# Mutations in a minibinder against a DUF1844 domain-containing protein

Target, a DUF1844 domain-containing protein from a Planctomycetaceae bacterium: MTDETQPTSSEGADEAEARRRDLENLPPPRFETLIQILSTQAVVALGMVPGPNGEVTREMPLARHFIDLLAILEEKTKGNRTPEENRNIDTALHELRIAFTHTSNQLKK

Starting minibinder, 85 residues: EDEEDELDEEDLRIILRIILRLFRMQFRDEFKEAFGDDSEDFSEDMLKFFAKNYKKFEKFFGFNFGGFSVAFLALKALKKLFKAQ

Structure prediction before any mutation:
């Protein structure tokens, strides 16, 4: 007898409500938000911060992938940015490339 | 090298520079009000600023992918650099 199949757990409802509130409070989309998304993913892939599961992993090809994506964003938006946006994306690329090289040097065998 | 798997001080400086720049881009007005235009120094005031705004920082990075861990590491890095002075 499989029973009590209807899991009308209040915990499920609480999680759904918490998710709904998060979606209602999304940050305003800006050019910098794209930079932040790609930069954060690169930093996690570099093993500089723990990922969502709390584990630190280092996946250098993935880190390179996100840095290259940010470089594509920089190239495809040339001439269509404010001076502040120019500075922000140039600086982000510069710092991520330094972090990539630093991490690569730590991994040398 | 055969060290503890923790980041050394140079790693923490690099991470913190990146993280603070990302935070400043998102929360420019709050950051400028707290520290003015000169924002490279890491200090006890920076740690307090992160603690005061931790929920915004956590939410921003949590939305993107586990920013909770990033926020925690930034606070840890600031704390270590602050004590090193």
């Amino acid at each position: 007898m499989t029973d009590e199949t209807q899991p009308t757990s209040s915990e499920g409802a609480d999680e759904a409500e918490a998710r709904r509130r998060d979606l209602e409070n999304l940050p305003p989309p800006r050019f910098e938000t794209l930079i932040q998304i790609l930069s954060t993913q690169a930093v996690v892939a570099l093993g500089m911060v723990p990922g969502p599961n709390g584990e630190v992993t280092r996946e250098m090809p993935l880190a390179r992938h996100f840095i290259d994506l940010l470089a594509i964003l920089e190239e495809k938006t040339k001439g269509n940015r404010t001076p502040e946006e120019n500075r922000n994306i140039d600086t982000a690329l510069h710092e991520l490339r330094i972090a990539f090289t630093h991490t690569s040097n730590q991994l040398k065998k | 090298e055969d060290e503890e798997d923790e980041l050394d001080e140079e790693d923490l400086r690099i991470i913190l520079r990146i993280i603070l720049r990302l935070f400043r881009m998102q929360f420019r007005d709050e950051f400028k009000e707290a520290f003015g235009d000169d924002s490279e120094d890491f200090s006890e005031d920076m740690l307090k600023f992160f603690a005061k705004n931790y929920k915004k920082f956590e939410k921003f990075f949590g939305f993107n992918f586990g920013g909770f861990s990033v926020a925690f590491l930034a606070l840890k890095a600031l704390k270590k650099l602050f004590k090193a002075q």

The site was largely helical, with nonpolar target residues (V43, M48, A99) lying among polar ones (Q36, E95, H102, Q106). Binder helix 1 ran along this surface from E10 to M25, and helix 2 reached target E84. Binder helices 3 and 4 and the loop between them met target L26, Q36, T40, V49 and P50. All structures and effects on binding were computed, not measured.

## M25→R and G66→M

The variant carrying M25→R and G66→M was predicted to bind worse than the starting design. In helix 1, M25 had rested against target E32, I35 and N88, while loop residue G66 grazed target P52. The variant could not be placed reliably. Arginine may have suited I35 poorly despite the acidic E32 nearby, but the two mutations were not separated.

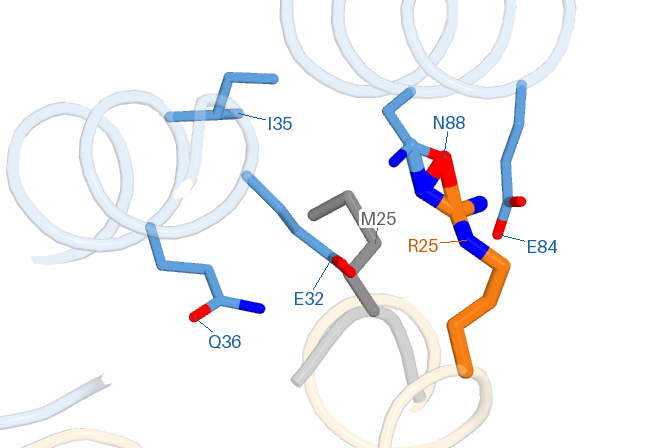
M25→R beside target E32, I35, Q36, E84 and N88, with the old side chain gray, the new one orange and target residues blue. Throughout, dashed lines are the polar contacts of just the one model drawn; some don't hold up in repeat predictions, and the text doesn't count them.

## L22→I and R28→G

With L22→I and R28→G, predicted affinity fell below that of the starting design. L22 had lain against target Q36 and S39, and R28 in helix 2 had formed a salt bridge with target E84. No dependable model of the complex emerged. Isoleucine branches closer to the backbone than leucine, and glycine tends to loosen helices, so either could have contributed.

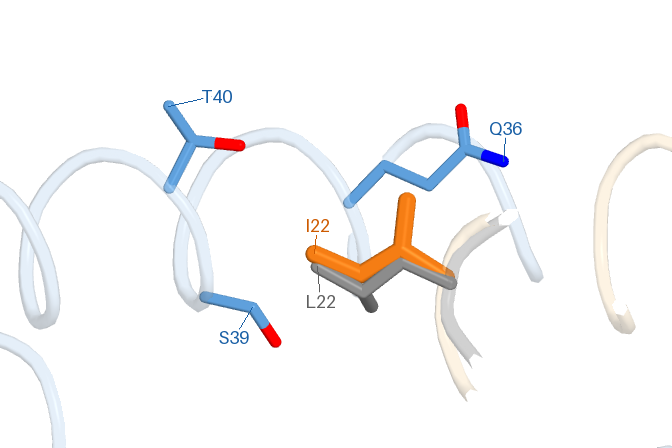
L22→I with target Q36, S39 and T40.

## E6→Y

Predicted affinity rose with E6→Y, and this variant became the running best. The glutamate, in the loop before helix 1, had made no persistent contact, whereas tyrosine settled against target V56. The aromatic ring probably extended the interface onto a nonpolar surface that a carboxylate could not use.

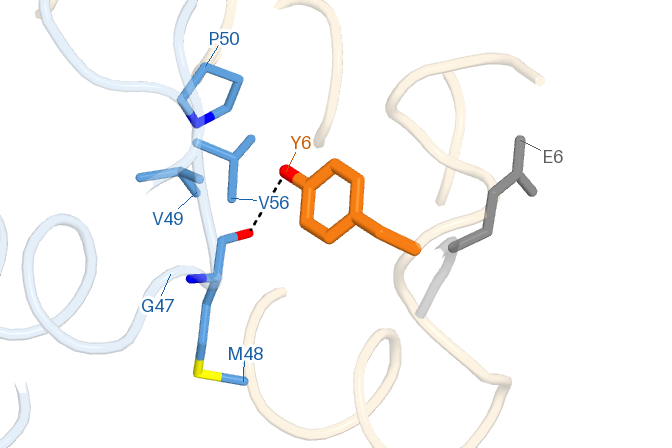
E6→Y with target G47, M48, V49, P50 and V56.

## I19→Y, R28→Q and V70→L

Combining I19→Y, R28→Q and V70→L left predicted affinity about level, and the mutations were not kept. Y19 engaged target V43, where I19 had only brushed target V49. Q28 gave up the salt bridge to target E84 but also removed a positive charge near target R30. In helix 4, L70 lost valine's contact with target V49. Elsewhere, binder F72 gained target P50 and binder F60 left target Q36. These gains and losses may have cancelled.

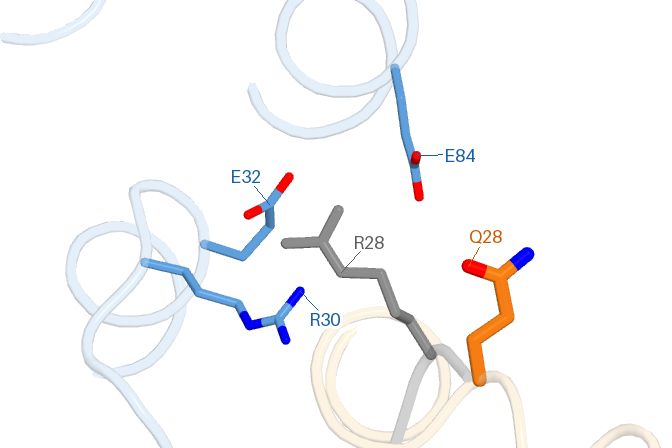
R28→Q with target R30, E32 and E84.

## D8→H, E10→K and G66→N

The D8→H, E10→K and G66→N variant was predicted to bind worse than the running best. E10 had leaned on target H102, while D8 and G66 had only skimmed target Q106 and P52, respectively. The new arrangement was uncertain. Removing acidic side chains near the start of helix 1, where they generally stabilize a helix, was one possible cause.

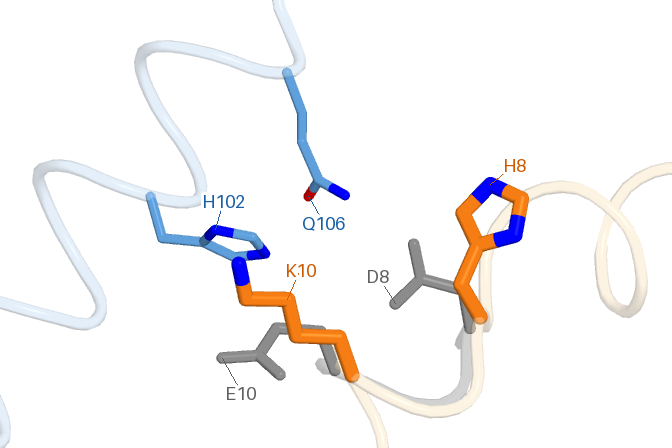
E10→K and D8→H with target H102 and Q106.

## F61→W and F63→L

F61→W and F63→L made little difference to predicted affinity and were not retained. In helix 3, the larger W61 kept target T40 and added Q36 and I37. L63 also met T40, but abandoned the target patch of R19, D22 and L26 that phenylalanine had covered. Target Q36 gained binder M25 and a hydrogen bond to the binder L22 backbone, while losing binder F60. Contact seemed to have been redistributed without net benefit.

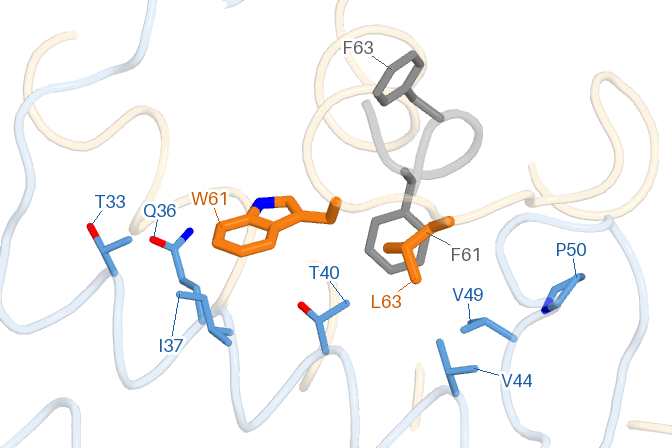
F63→L and F61→W with target T33, Q36, I37, T40 and V44, the old binder superposed on the new pose.

## E3→T

Predicted affinity was essentially unchanged by E3→T, so E3 stayed. Neither side chain held a lasting contact with the target, suggesting that charge mattered little this far along the binder's N-terminal loop.

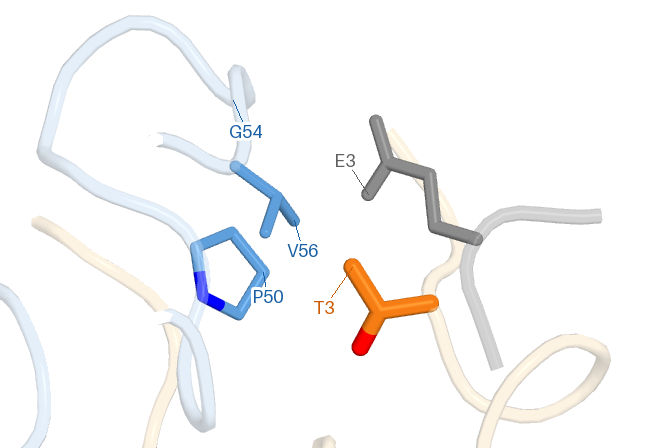
E3→T with target P50, G54 and V56.

## D29→E

The D29→E variant was predicted to bind about as well as the running best and did not replace it. Lengthening this acidic side chain in helix 2 still left it without a steady target partner. A hydrogen bond appeared between binder Q26 and target Q36, with no evident benefit.

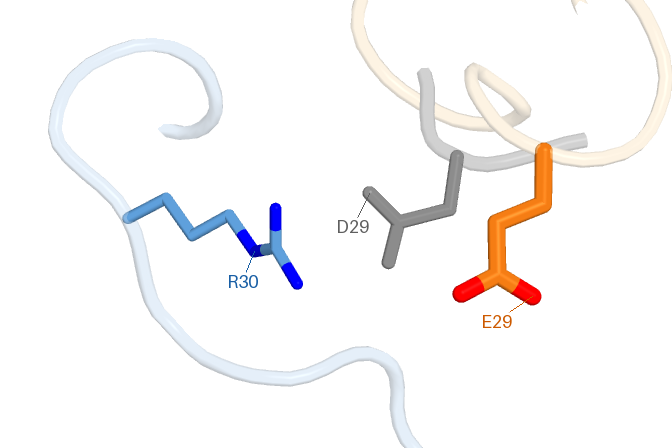
D29→E with target R30.

## I14→Y and F60→M

With I14→Y and F60→M, predicted affinity fell sharply. I14 had nestled among target M48, A99 and H102, and F60 in helix 3 had covered target P27 and Q36. The variant had no trustworthy placement. A bulky tyrosine with a polar hydroxyl may not have fitted the space that isoleucine filled, although loss of the F60 ring could also have contributed.

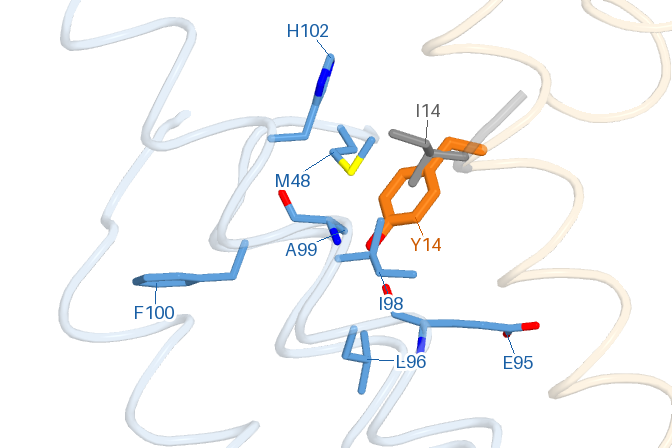
I14→Y with target M48, E95, I98, A99 and H102, the variant superposed on the earlier design's pose.

## D11→F, R28→Y and F65→Y

Together, D11→F, R28→Y and F65→Y lowered predicted affinity. D11 had hydrogen-bonded to target H102 and Q106, R28 had paired with target E84, and loop residue F65 had rested on target T40. The new contacts could not be established. Phenylalanine cannot replace aspartate's hydrogen bonds, which offered one explanation. Loss of the salt bridge seemed a weaker one, since the variant containing R28→Q had tolerated it.

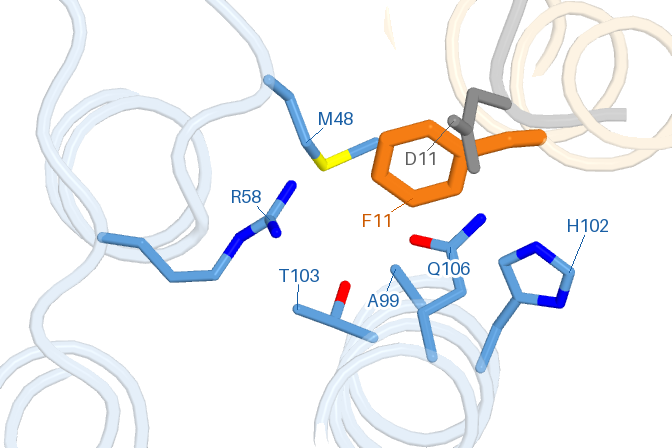
D11→F with target M48, R58, H102 and Q106.

## I18→M

I18→M alone was predicted to bind far worse than the running best. I18, midway along helix 1, had sat against target V43 and E95, and its replacement left the binding mode unresolved. Because methionine is also hydrophobic, the position probably depended on isoleucine's compact, branched shape, which a longer and more flexible chain could not reproduce.

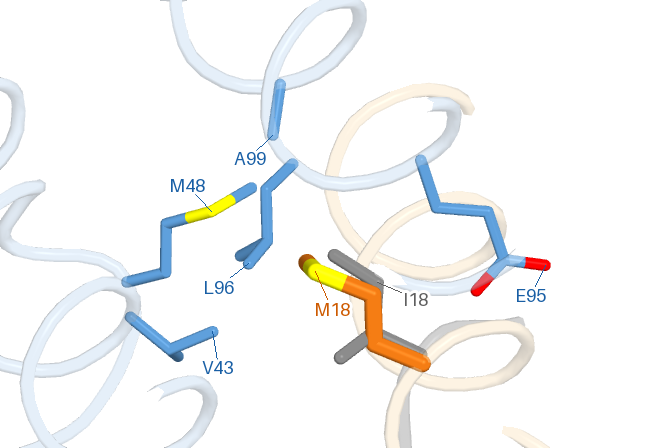
I18→M with target V43, M48, E95, L96 and A99.

## Q26→H and F65→H

Predicted affinity held roughly steady with Q26→H and F65→H, and neither was carried forward. Position 26 stayed in glancing contact, with target P27 and Q36 before and R30 and Q36 afterward. H65 preserved the contact with target T40 and added I37, suggesting that a smaller, more polar ring could serve in this loop.

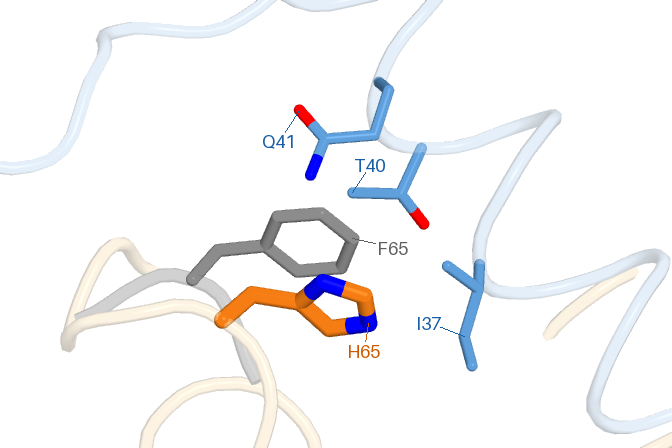
F65→H with target I37, T40 and Q41.

## R21→N and G66→P

The R21→N and G66→P variant was predicted to bind better, and both mutations joined Y6 in the running best. R21 had lain along target T91 and formed a salt bridge with target E95, whereas N21 scarcely reached T91. P66, like glycine, only grazed target P52. The contacts did not explain the gain, though proline may have stiffened the loop in a useful shape.

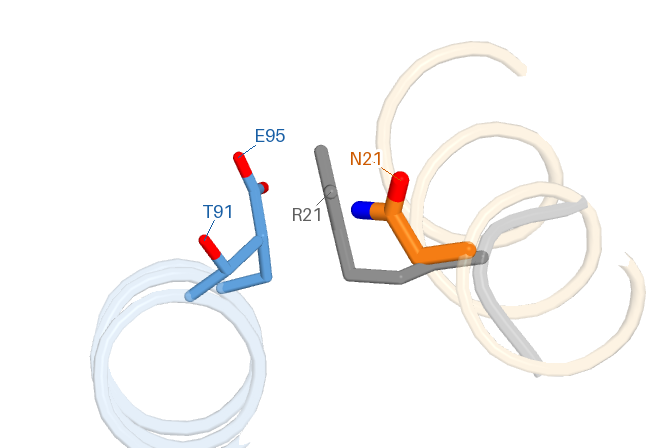
R21→N with target T91 and E95.

## D11→P and G67→S

Predicted affinity fell when D11→P and G67→S were introduced. P11 still met target H102 but lacked aspartate's hydrogen bonds to it and to target Q106. S67 lost glycine's faint contact with target P52, and binder L7 came away from target M48. Proline may have removed useful polar bonding and altered the start of helix 1, although its effect was not isolated.

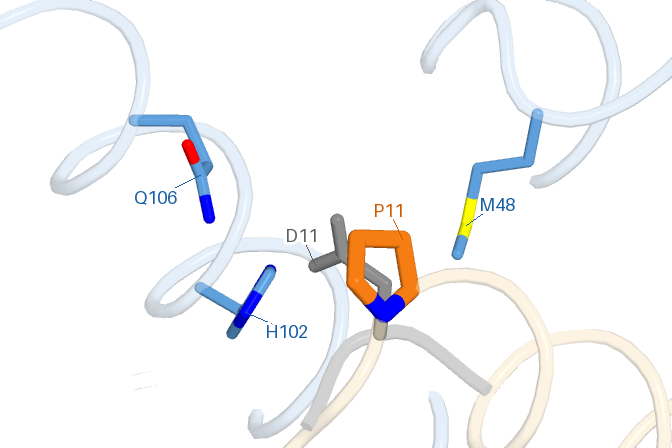
D11→P with target M48, H102 and Q106.

## D11→E, K59→R and N64→L

D11→E, K59→R and N64→L raised predicted affinity, and all entered the running best. The longer E11 exchanged aspartate's hydrogen bonds for packing against target M48 and H102 and a salt bridge with target R58. In helix 3, L64 found target I37 where asparagine had merely brushed target Q36, and position 59 remained unengaged. New hydrogen bonds linked binder Y6 to the target M48 backbone, binder D8 to target Q106, and the binder L22 backbone to target Q36. Either glutamate's reach or leucine's nonpolar surface could have helped.

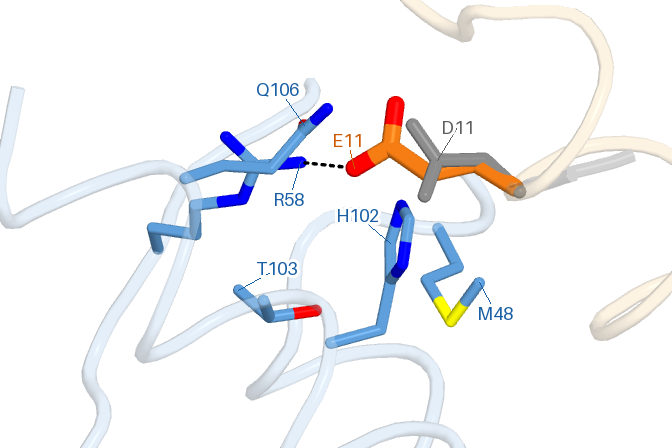
D11→E with target M48, R58, H102, T103 and Q106.

## G62→N and F68→Y

With G62→N and F68→Y, the design was predicted to bind better and became the running best. Position 62 made no steady contact in either form. The ring at loop position 68 moved from target T40 and V49 to V44, G51 and P52, where it may have fitted better against glycine and proline. Binder I18, F60 and L73 gained target L96, Q36 and V49, respectively, while binder M25 and F61 left target Q36 and binder L64 left target I37. Neither mutation could be credited alone.

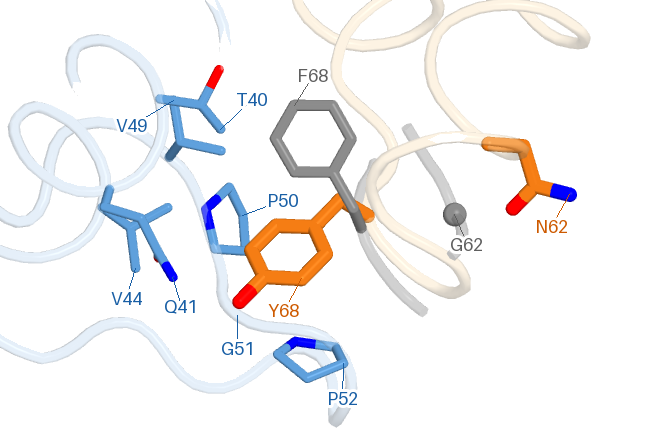
F68→Y and G62→N with target T40, V44, V49, G51 and P52.

## E40→P and F63→A

Predicted affinity rose with E40→P and F63→A, and both were kept. F63 had spread over target D22, N25, L26 and P27. A63 retained L26, and its backbone hydrogen-bonded to target R19. Binder loop position 40 had no stable contact before or after. Binder L22 gained target I35, and binder Q26 met target E32 and hydrogen-bonded to target T33. In exchange, binder R17 lost a salt bridge to target E95, binder I18 left target L96, and the binder L22 backbone bond to target Q36 disappeared. Alanine may have let the binder reseat, or proline may have steadied its loop.

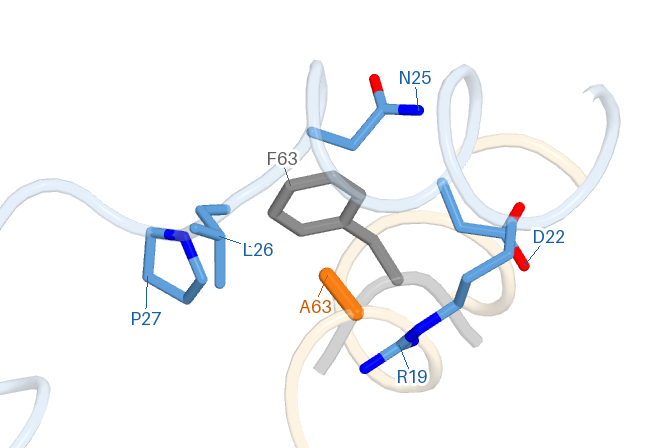
F63→A with target R19, D22, N25, L26 and P27.

## The final design

This last variant was the overall best and was predicted to bind far better than the starting design, with a confidently modelled interface. It carried E6→Y, D11→E, R21→N, E40→P, K59→R, G62→N, F63→A, N64→L, G66→P and F68→Y.

Final sequence: EDEEDYLDEEELRIILRIILNLFRMQFRDEFKEAFGDDSPDFSEDMLKFFAKNYKKFERFFNALFPGYSVAFLALKALKKLFKAQ

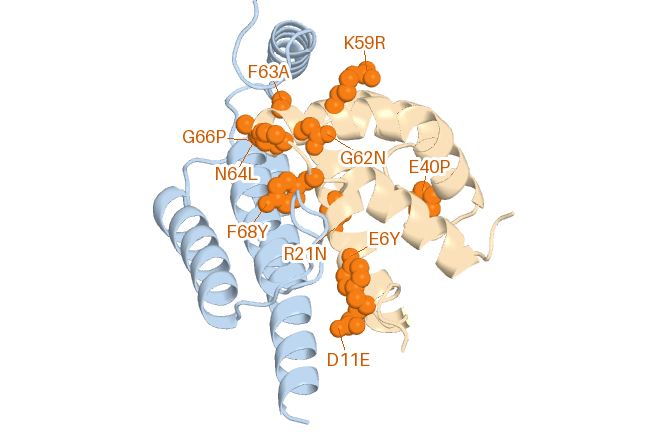
The final complex, with the target pale blue, the binder pale orange and side chains that differ from the start as orange spheres.

## What this target wants from a binder

The predictions favored an aliphatic face on helix 1, with binder I14, I15 and I18 against target V43, M48 and A99, and binder L22 and M25 near target I35. They also favored tyrosine at binder position 6, over target M48, P50 and V56, the only gain traced to a single mutation. Acidic binder residues at 8, 10 and 11 appeared to suit the region around target H102 and Q106.

On the second contact surface, the favored binder placed F60, F61, L64 and F65 across target L26, P27, Q36, I37 and T40, and Y68 against target V44, G51 and P52. Alanine at binder position 63 and prolines at 40 and 66 were favored only in combinations. The salt bridges from binder R21 and R28 appeared dispensable.

The predictions argued most clearly against methionine at binder position 18. With less certainty, because other mutations accompanied them, they also disfavored tyrosine at 14, arginine at 25, isoleucine at 22, glycine at 28, and removal of the acidic side chains around the start of helix 1.